A tryptophan on a loop, with a leucine and two valines on the helices beside it, marks the hydrophobic part of this site on holo-[acyl-carrier-protein] synthase from Actinomycetaceae. The binder is a 72-residue minibinder. The structures and every effect on binding come from a model's assessment of the predicted interface, and none is measured.

Target: MRDPRPDRAVLAQGSGVDLVGVADFAQRVGAPGSAFPRVFTDAEWASCLGLDEGWSVERVNAGGPALGPRAGESLAARWAAKEAAVKAWSAILIGQAPPIHPEELDWSEIEVVHDLWRRPLLRFRGRVGARLDELAESLDAELDWSLSLSHDSGFALALVHVLAFGARPDTPGPQ

Starting binder: GTVKISEDMLELVLRTIADPDADPAVLLYRLSWLNNVDKSPKKEGETVEITREELEDLKARVLAAYEERKRR

Structure prediction before any mutation:
């Protein structure tokens, strides 16, 4: 018996959440020689560093905090998003090897961008993008990502969901 | 003397200076790295040595780029 359901169904899903203490994060990011310069793309840095009114040559030369409070908060939220994305795709992979070894992960390939209405969303590039395409192929599915960010009381939070959409089991081909 | 700077930091500084569209706020962040280079934790073998004169030249170049881009 044929079922006249929609062509696509959710075949798998994963979720990731991450919570970042903003003050602690801003201190780590501002520390000279940290790994964070390559974690964020130039576009992500530009979006965040221009938020604070006191970001000036005088501030930098005086040796004050490397990041203003709004920049620190916005970067912490993006860091939380990148971590949550890794957790979300790992959750889909229960029982399988991770697509990228943690030590080989280029965090800048998980990019937070904004649409025309300033809503945050994820864009995957490079090796990360390629490995997520391979995951989608292995599931015979398309991956749909969603991102939500929040910050309050000195913390930034990110929630990421990934849904794998594919043909329904026992479903006739799309019509 | 000389100063050890992360190879990654040096590459990013030079790339940002060379980019005519680099955001002024990012250029200031690069300057903050150079101002604090002596405090950087570094892995052995992932650094390059530059002279103090070269470091000051890099700072001047970053600042010049900042002033140029800021006028947009």
């Amino acid at each position: 018996m044929r079922d006249p359901r929609p062509d696509r169904a959710v075949l798998a899903q994963g979720s990731g959440v991450d919570l970042v203490g903003v003050a602690d994060f801003a201190q780590r990011v501002g520390a000279p020689g940290s790994a964070f310069p390559r974690v964020f793309t130039d576009a992500e840095w530009a979006s965040c560093l221009g938020l604070d009114e006191g970001w000036s040559v005088e501030r930098v030369n005086a040796g004050g905090p490397a990041l203003g409070p709004r920049a620190g908060e916005s970067l912490a939220a993006r860091w939380a998003a990148k971590e949550a994305a890794v957790k979300a795709w790992s959750a889909i992979l229960i029982g399988q090897a991770p697509p990228i070894h943690p030590e080989e992960l280029d965090w800048s390939e998980i990019e937070v961008v904004h649409d025309l209405w300033r809503r945050p969303l994820l864009r995957f590039r490079g090796r990360v993008g390629a490995r997520l395409d391979e995951l989608a192929e292995s599931l015979d599915a398309e991956l749909d990502w969603s991102l939500s960010l929040s910050h309050d009381s000195g913390f930034a939070l990110a929630l990421v969901h990934v849904l794998a959409f594919g043909a329904r089991p026992d479903t006739p081909g799309p019509q | 003397g000389t100063v050890k700077i992360s190879e990654d930091m040096l590459e990013l500084v030079l790339r940002t200076i060379a980019d005519p569209d680099a955001d002024p706020a990012v250029l200031l962040y690069r300057l903050s790295w150079l101002n604090n280079v002596d405090k950087s934790p570094k892995k052995e073998g992932e650094t390059v040595e530059i002279t103090r004169e070269e470091l000051e030249d890099l700072k001047a170049r970053v600042l010049a780029a900042y002033e140029e881009r800021k006028r947009r």

The binder lays its second helix across that tryptophan, Trp55, and the target's Trp45, Leu49, Val57 and Val60. Its first helix faces target Pro37 and Arg38, and its third reaches Val57. Each trial mutates the baseline, meaning the best design so far, and its mutations are dropped unless it becomes the new baseline.

## Trial 1: R15M + L31R

Binder Arg15 sits near the like charge of target Arg38, and Leu31, on helix 2, rests against target Val60. With both replaced, computed binding goes down. The model cannot place the variant reliably, so there are no new contacts to read. Any relief of repulsion may be outweighed by putting a charge against a valine.

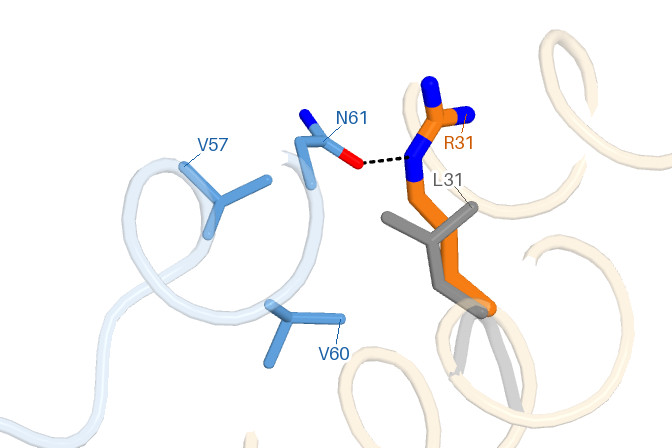
L31R beside target Val57, Val60 and Asn61, with the old side chain gray, the new one orange and target residues blue. Throughout, dashed lines are the polar contacts of just the one model drawn; some don't hold up in repeat predictions, and the text doesn't count them.

## Trial 2: E11Q + D23A

The binder's Glu11 forms a salt bridge with target Arg38, while its loop residue Asp23 touches target Ala46. This variant scores below the baseline and has no dependable pose. Glutamine cannot keep the charge pair, a plausible cost that cannot be separated from the shortening at position 23.

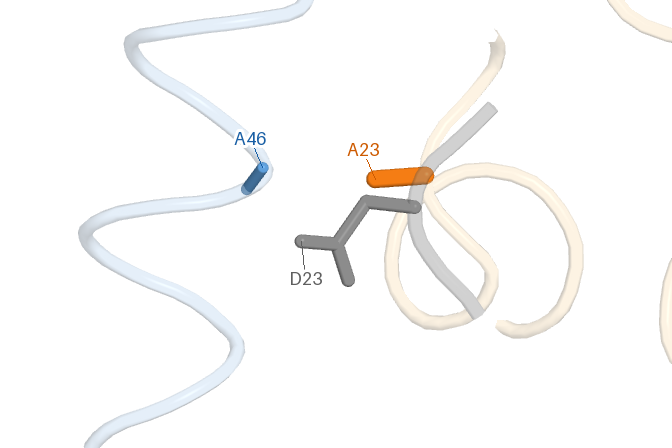
D23A next to target Ala46.

## Trial 3: L28V + R30E

On binder helix 2, Leu28 covers target Trp55, Ser56 and Val57, and Arg30 pairs with target Asp42. The mutations are predicted to impair binding, and the placement becomes uncertain. In the old arrangement, valine would have less reach across the hydrophobic patch and glutamate would face another acid.

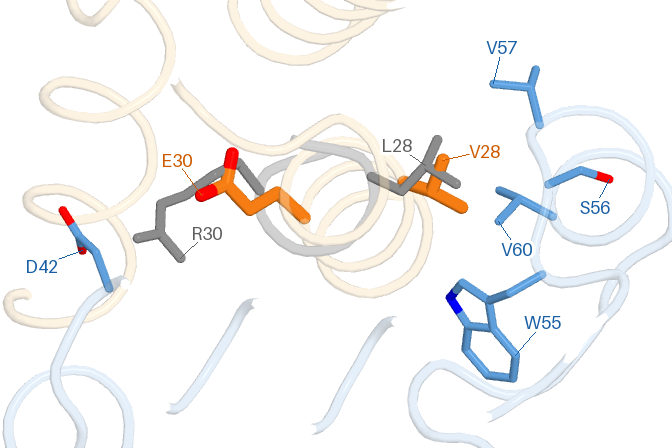
L28V + R30E with target Asp42, Trp55, Ser56 and Val57.

## Trial 4: D23M + Y29F

Methionine replaces the aspartate beside target Ala46. Binder Tyr29, whose ring lies against target Trp45, Leu49 and Trp55, gives up the hydroxyl that can hydrogen-bond to the backbone of target Val29. The result is inferior by the score. Without a trustworthy pose, the missing hydroxyl and the loss of a polar residue just before helix 2 both remain suspects.

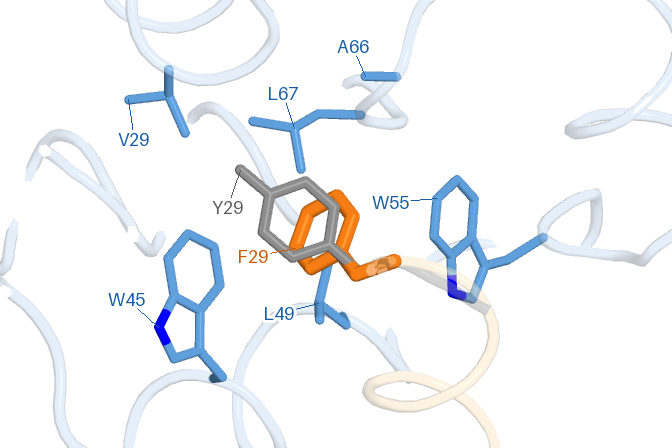
Y29F laid onto the earlier design's pose, among target Val29, Trp45, Leu49 and Trp55.

## Trial 5: M9R + A25I

Met9, on binder helix 1, only grazes target Gly33, and Ala25, early in helix 2, meets target Leu49. Computed binding goes up sharply, making this the new baseline.

Ile25 spans target Ala46, Leu49 and Trp55, whereas Arg9 just brushes target Ala31, Pro32 and Gly33. Better filling of the hydrophobic patch is the likelier explanation, though neither mutation is tested alone. The gain comes even as binder Tyr29 loses its hydrogen bond, and binder Ser32 and Asn36 ease away from target Val60 and Pro32, respectively.

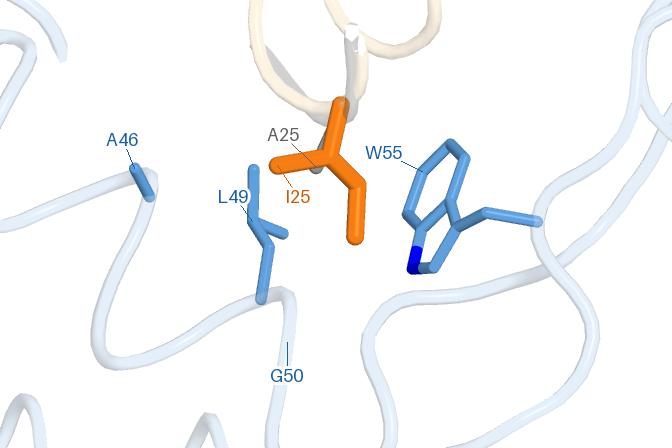
A25I with target Ala46, Leu49, Gly50 and Trp55.

## Trial 6: L31R + L63A

Two binder leucines each cover a target valine: Leu31 lies on Val60, and Leu63, from helix 3, on Val57. The variant is predicted to bind far worse, and no reliable complex emerges. Adding a charge and removing bulk probably leaves these valines without a suitable nonpolar partner.

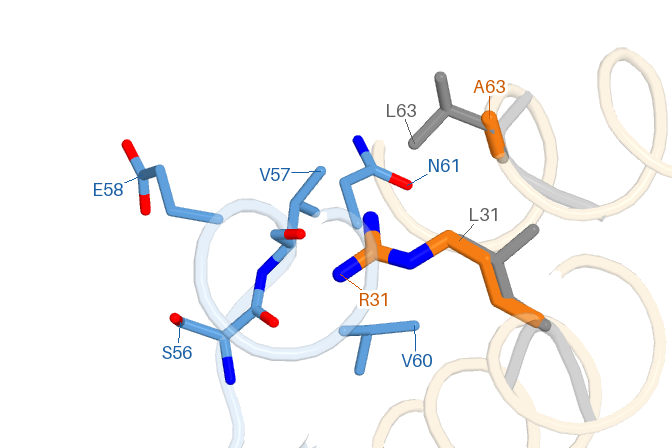
L31R + L63A superimposed on the earlier pose, near target Val57, Val60 and Asn61.

## Trial 7: Y29F + D38G + L63V

Binder Tyr29 still contacts target Trp45, Leu49 and Trp55, binder Asp38 has no steady partner, and Leu63 touches target Val57. Computed binding is essentially unchanged, so the baseline stays.

The pose does move. Phe29 now meets target Val29, Gly30, Ala66 and Leu67, and Val63 meets target Asn61. Binder Ile25 and Val26 pick up target Pro37, while helix 1 loses its salt bridges to target Arg38. New packing seems to offset what is lost.

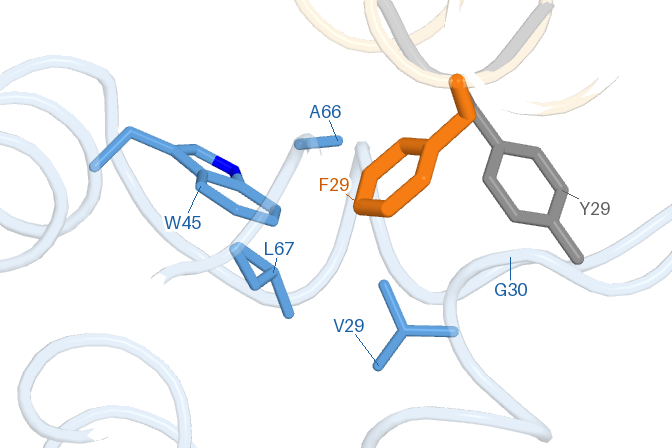
Y29F with the old binder laid onto the new pose, showing target Val29, Gly30, Trp45, Ala66 and Leu67.

## Trial 8: L31V + S40P

The leucine on target Val60 becomes valine, and Ser40, a binder loop residue now without steady contact, becomes proline. The design scores far below the baseline and cannot be positioned with confidence. Valine is shorter and less suited to a helix, and proline restricts the loop, so either could be responsible.

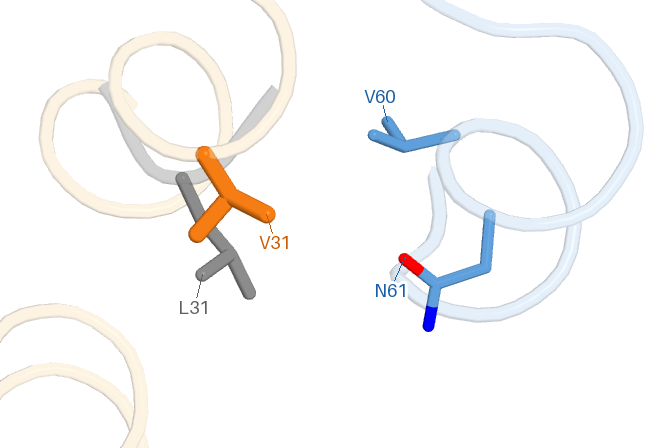
L31V facing target Val60 and Asn61.

## Trial 9: P41Y + K43L

In that same binder loop, Pro41 rests on target Pro32 and Gly33, while Lys43 makes no lasting contact. Predicted binding goes down steeply. The pose is too uncertain to explain why, although the proline may help shape the loop against the target.

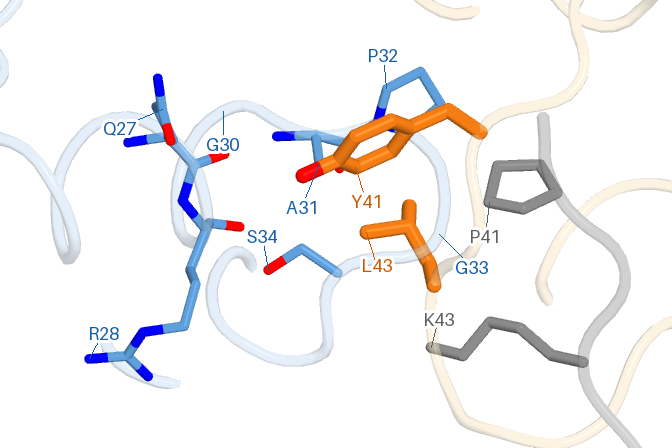
P41Y + K43L overlaid on the earlier pose, near target Ala31, Pro32, Gly33 and Ser34.

## Trial 10: L28Y + N35D

Binder Leu28 lies across target Trp55 to Val57, and binder Asn35 hydrogen-bonds to target Asn61 and the backbone of Val60. By the score, the variant is far inferior, and its placement is unresolved. Tyrosine may not fit the space that leucine fills, and aspartate lacks the amide needed to donate a hydrogen bond to a backbone carbonyl.

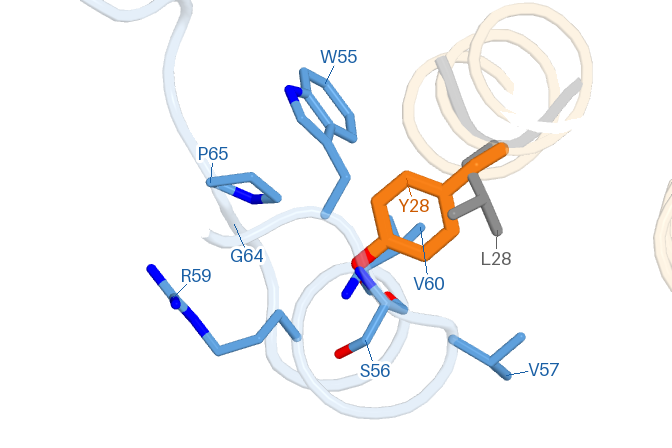
L28Y laid onto the earlier pose, with target Trp55, Ser56, Val57 and Val60.

## Trial 11: L12R + V26Y + L63G

Each binder helix takes a mutation. Leu12 touches target Pro37, Val26 sits against target Asp42, Trp45 and Ala46, and Leu63 covers target Val57. Together the changes are predicted to impair binding severely, leaving no convincing pose. Crowding by tyrosine and destabilization of helix 3 by glycine are both plausible, and the arginine's share is unknown.

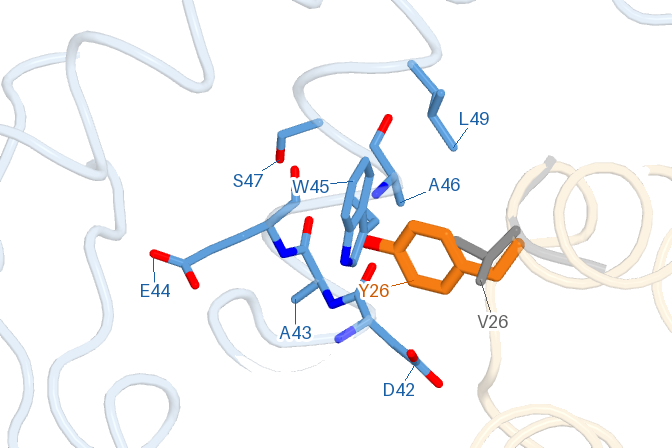
V26Y superimposed on the earlier pose, beside target Asp42, Trp45 and Ala46.

## Trial 12: D8F + L12Q + D23N

Binder Asp8 lies against target Arg38 in a salt bridge, Leu12 contacts target Pro37, and Asp23 contacts target Ala46. This combination is predicted to bind better and becomes the baseline.

Phe8 covers both Pro37 and Arg38, Gln12 has no steady contact, and Asn23 stays on Ala46. Binder Glu11 loses its salt bridge, but binder Arg15 now pairs with target Asp42, and the like-charge approaches of binder Arg15 and Asp19 disappear. In the binder loop, Lys39 reaches target Pro32 and the Glu44 backbone bonds to target Arg38. Aromatic packing and better-matched charges appear to more than repay the lost salt bridges.

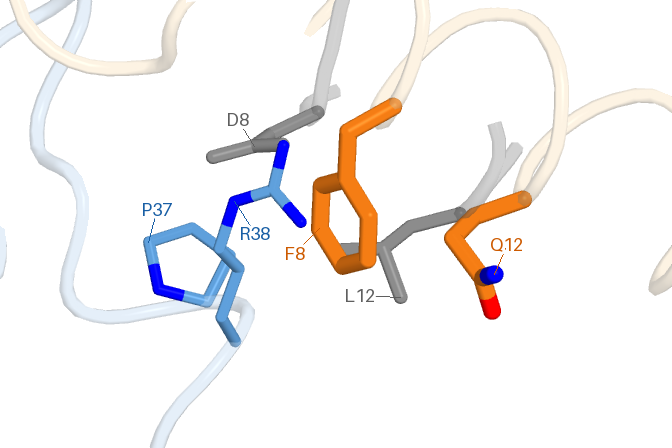
D8F + L12Q beside target Pro37 and Arg38.

## Trial 13: L31A + L63V

The binder leucines on target Val60 and Val57 both shrink while staying nonpolar. Computed binding goes far down, and the model settles on no clear pose. Since no charge is introduced, side-chain reach probably matters here. L63V was tolerated in trial 7, which points toward Ala31, though that involved a different background and pose.

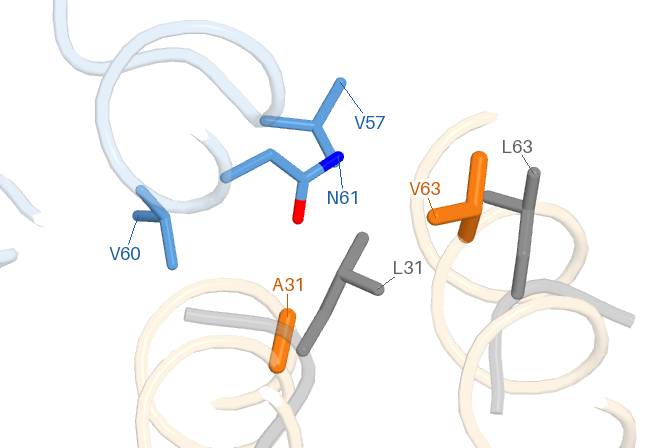
L31A + L63V with target Val57, Val60 and Asn61.

## Trial 14: R9L + V26I + L28A

By now binder Arg9 hydrogen-bonds to the backbone of target Ser34. Val26 touches target Asp42 and Ala46, and Leu28 spans target Trp55 to Val57. The triple mutant scores below the baseline.

Leu9 only skims target Pro37, Ile26 adds target Trp45, and Ala28 keeps Trp55 and Val57 but loses Ser56. Binder Asn23 also leaves target Ala46, and the hydrogen bonds from binder Asn35 to target Val60 and from binder Glu44 to target Arg38 go. Thinner packing and lost hydrogen bonds likely outweigh the isoleucine's added contact.

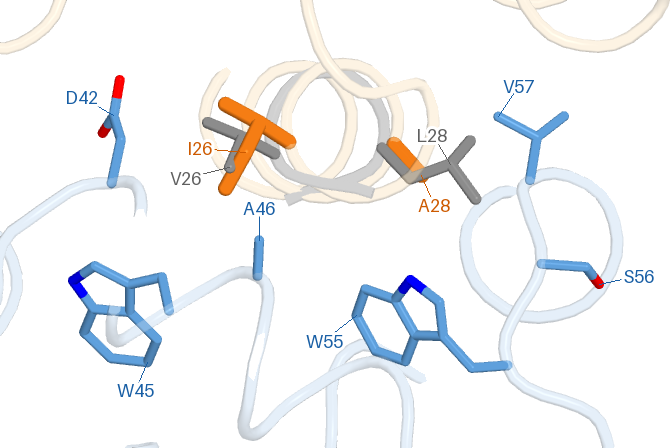
L28A + V26I among target Asp42, Trp45, Ala46, Trp55 and Val57.

## Trial 15: N36E + K43Y

Asn36, late in binder helix 2, lightly touches target Pro32, and binder Lys43 grazes target Gly33 and Ala35. The pair is predicted to improve binding, and both mutations join the baseline.

Glu36 settles against Pro32 and hydrogen-bonds to the Gly33 backbone, while Tyr43 lies on Gly33. Binder Arg9 and Pro41 also close in on this target loop, as binder Lys39 loses its contact and Glu44 its hydrogen bond. Glycine leaves the backbone accessible, which may suit both a hydrogen-bond acceptor and a flat ring.

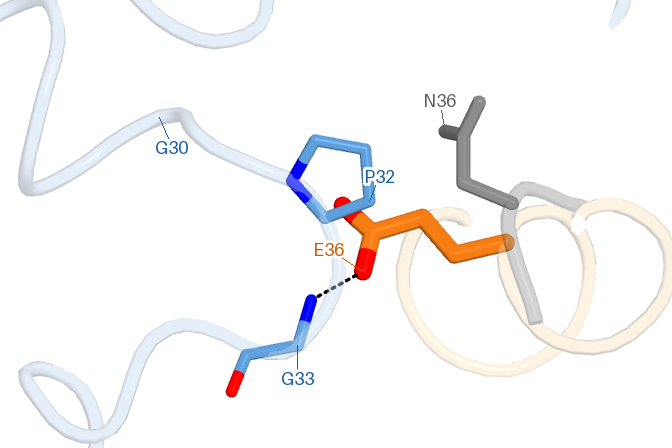
N36E with target Gly30, Pro32 and Gly33.

## Trial 16: L31V + E36W + K42W

Binder Leu31 rests on target Val60, Glu36 engages target Pro32 and Gly33, and binder Lys42 just reaches that same pair. The variant is predicted to bind worse.

Val31 still touches Val60. Trp36 covers Pro32 and Gly33 without the glutamate's hydrogen bond, and Trp42 meets Gly33. Binder Glu44 gains hydrogen bonds to the target loop's backbone, but binder Pro41 comes off Pro32. With gains and losses mixed, the contacts do not single out a cause.

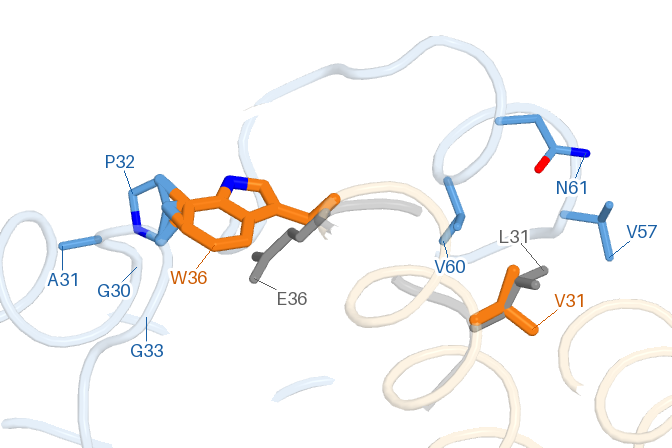
E36W + L31V with target Pro32, Gly33, Val57 and Val60.

## The resulting design

The best design is that of trial 15, carrying D8F + M9R + L12Q + D23N + A25I + N36E + K43Y. It is predicted to bind far better than the start, with a confidently modelled interface.

Final binder: GTVKISEFRLEQVLRTIADPDANPIVLLYRLSWLNEVDKSPKYEGETVEITREELEDLKARVLAAYEERKRR

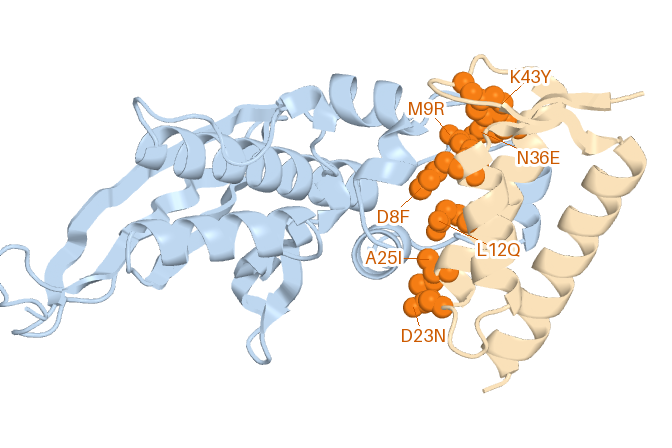
The whole final complex, with the target pale blue, the binder pale orange and side chains that differ from the start as orange spheres.

The predictions favor a hydrophobic face on binder helix 2. Ile25, Leu28 and Tyr29 surround target Trp55, and Leu31 covers target Val60, while Leu63 and Tyr66 from helix 3 cover target Val57. Every variant that replaces Leu28 or Leu31 scores lower, although always alongside other mutations.

Around that face, the favored design offers Arg15 and Arg30 to target Asp42, the Asn35 amide to target Val60 and Asn61, and an aromatic ring at position 8 to target Pro37 and Arg38, where salt bridges appear dispensable. The target loop from Pro32 to Ser34 takes backbone hydrogen bonds with binder Arg9 and Glu36, and packing from binder Pro41 and Tyr43.

The predictions argue against charged or shortened side chains facing target Val60, an acid facing target Asp42, tyrosine at binder positions 26 and 28, and adding or removing proline at binder positions 40 and 41. Each of these cautions is inferred from mutations made in combination.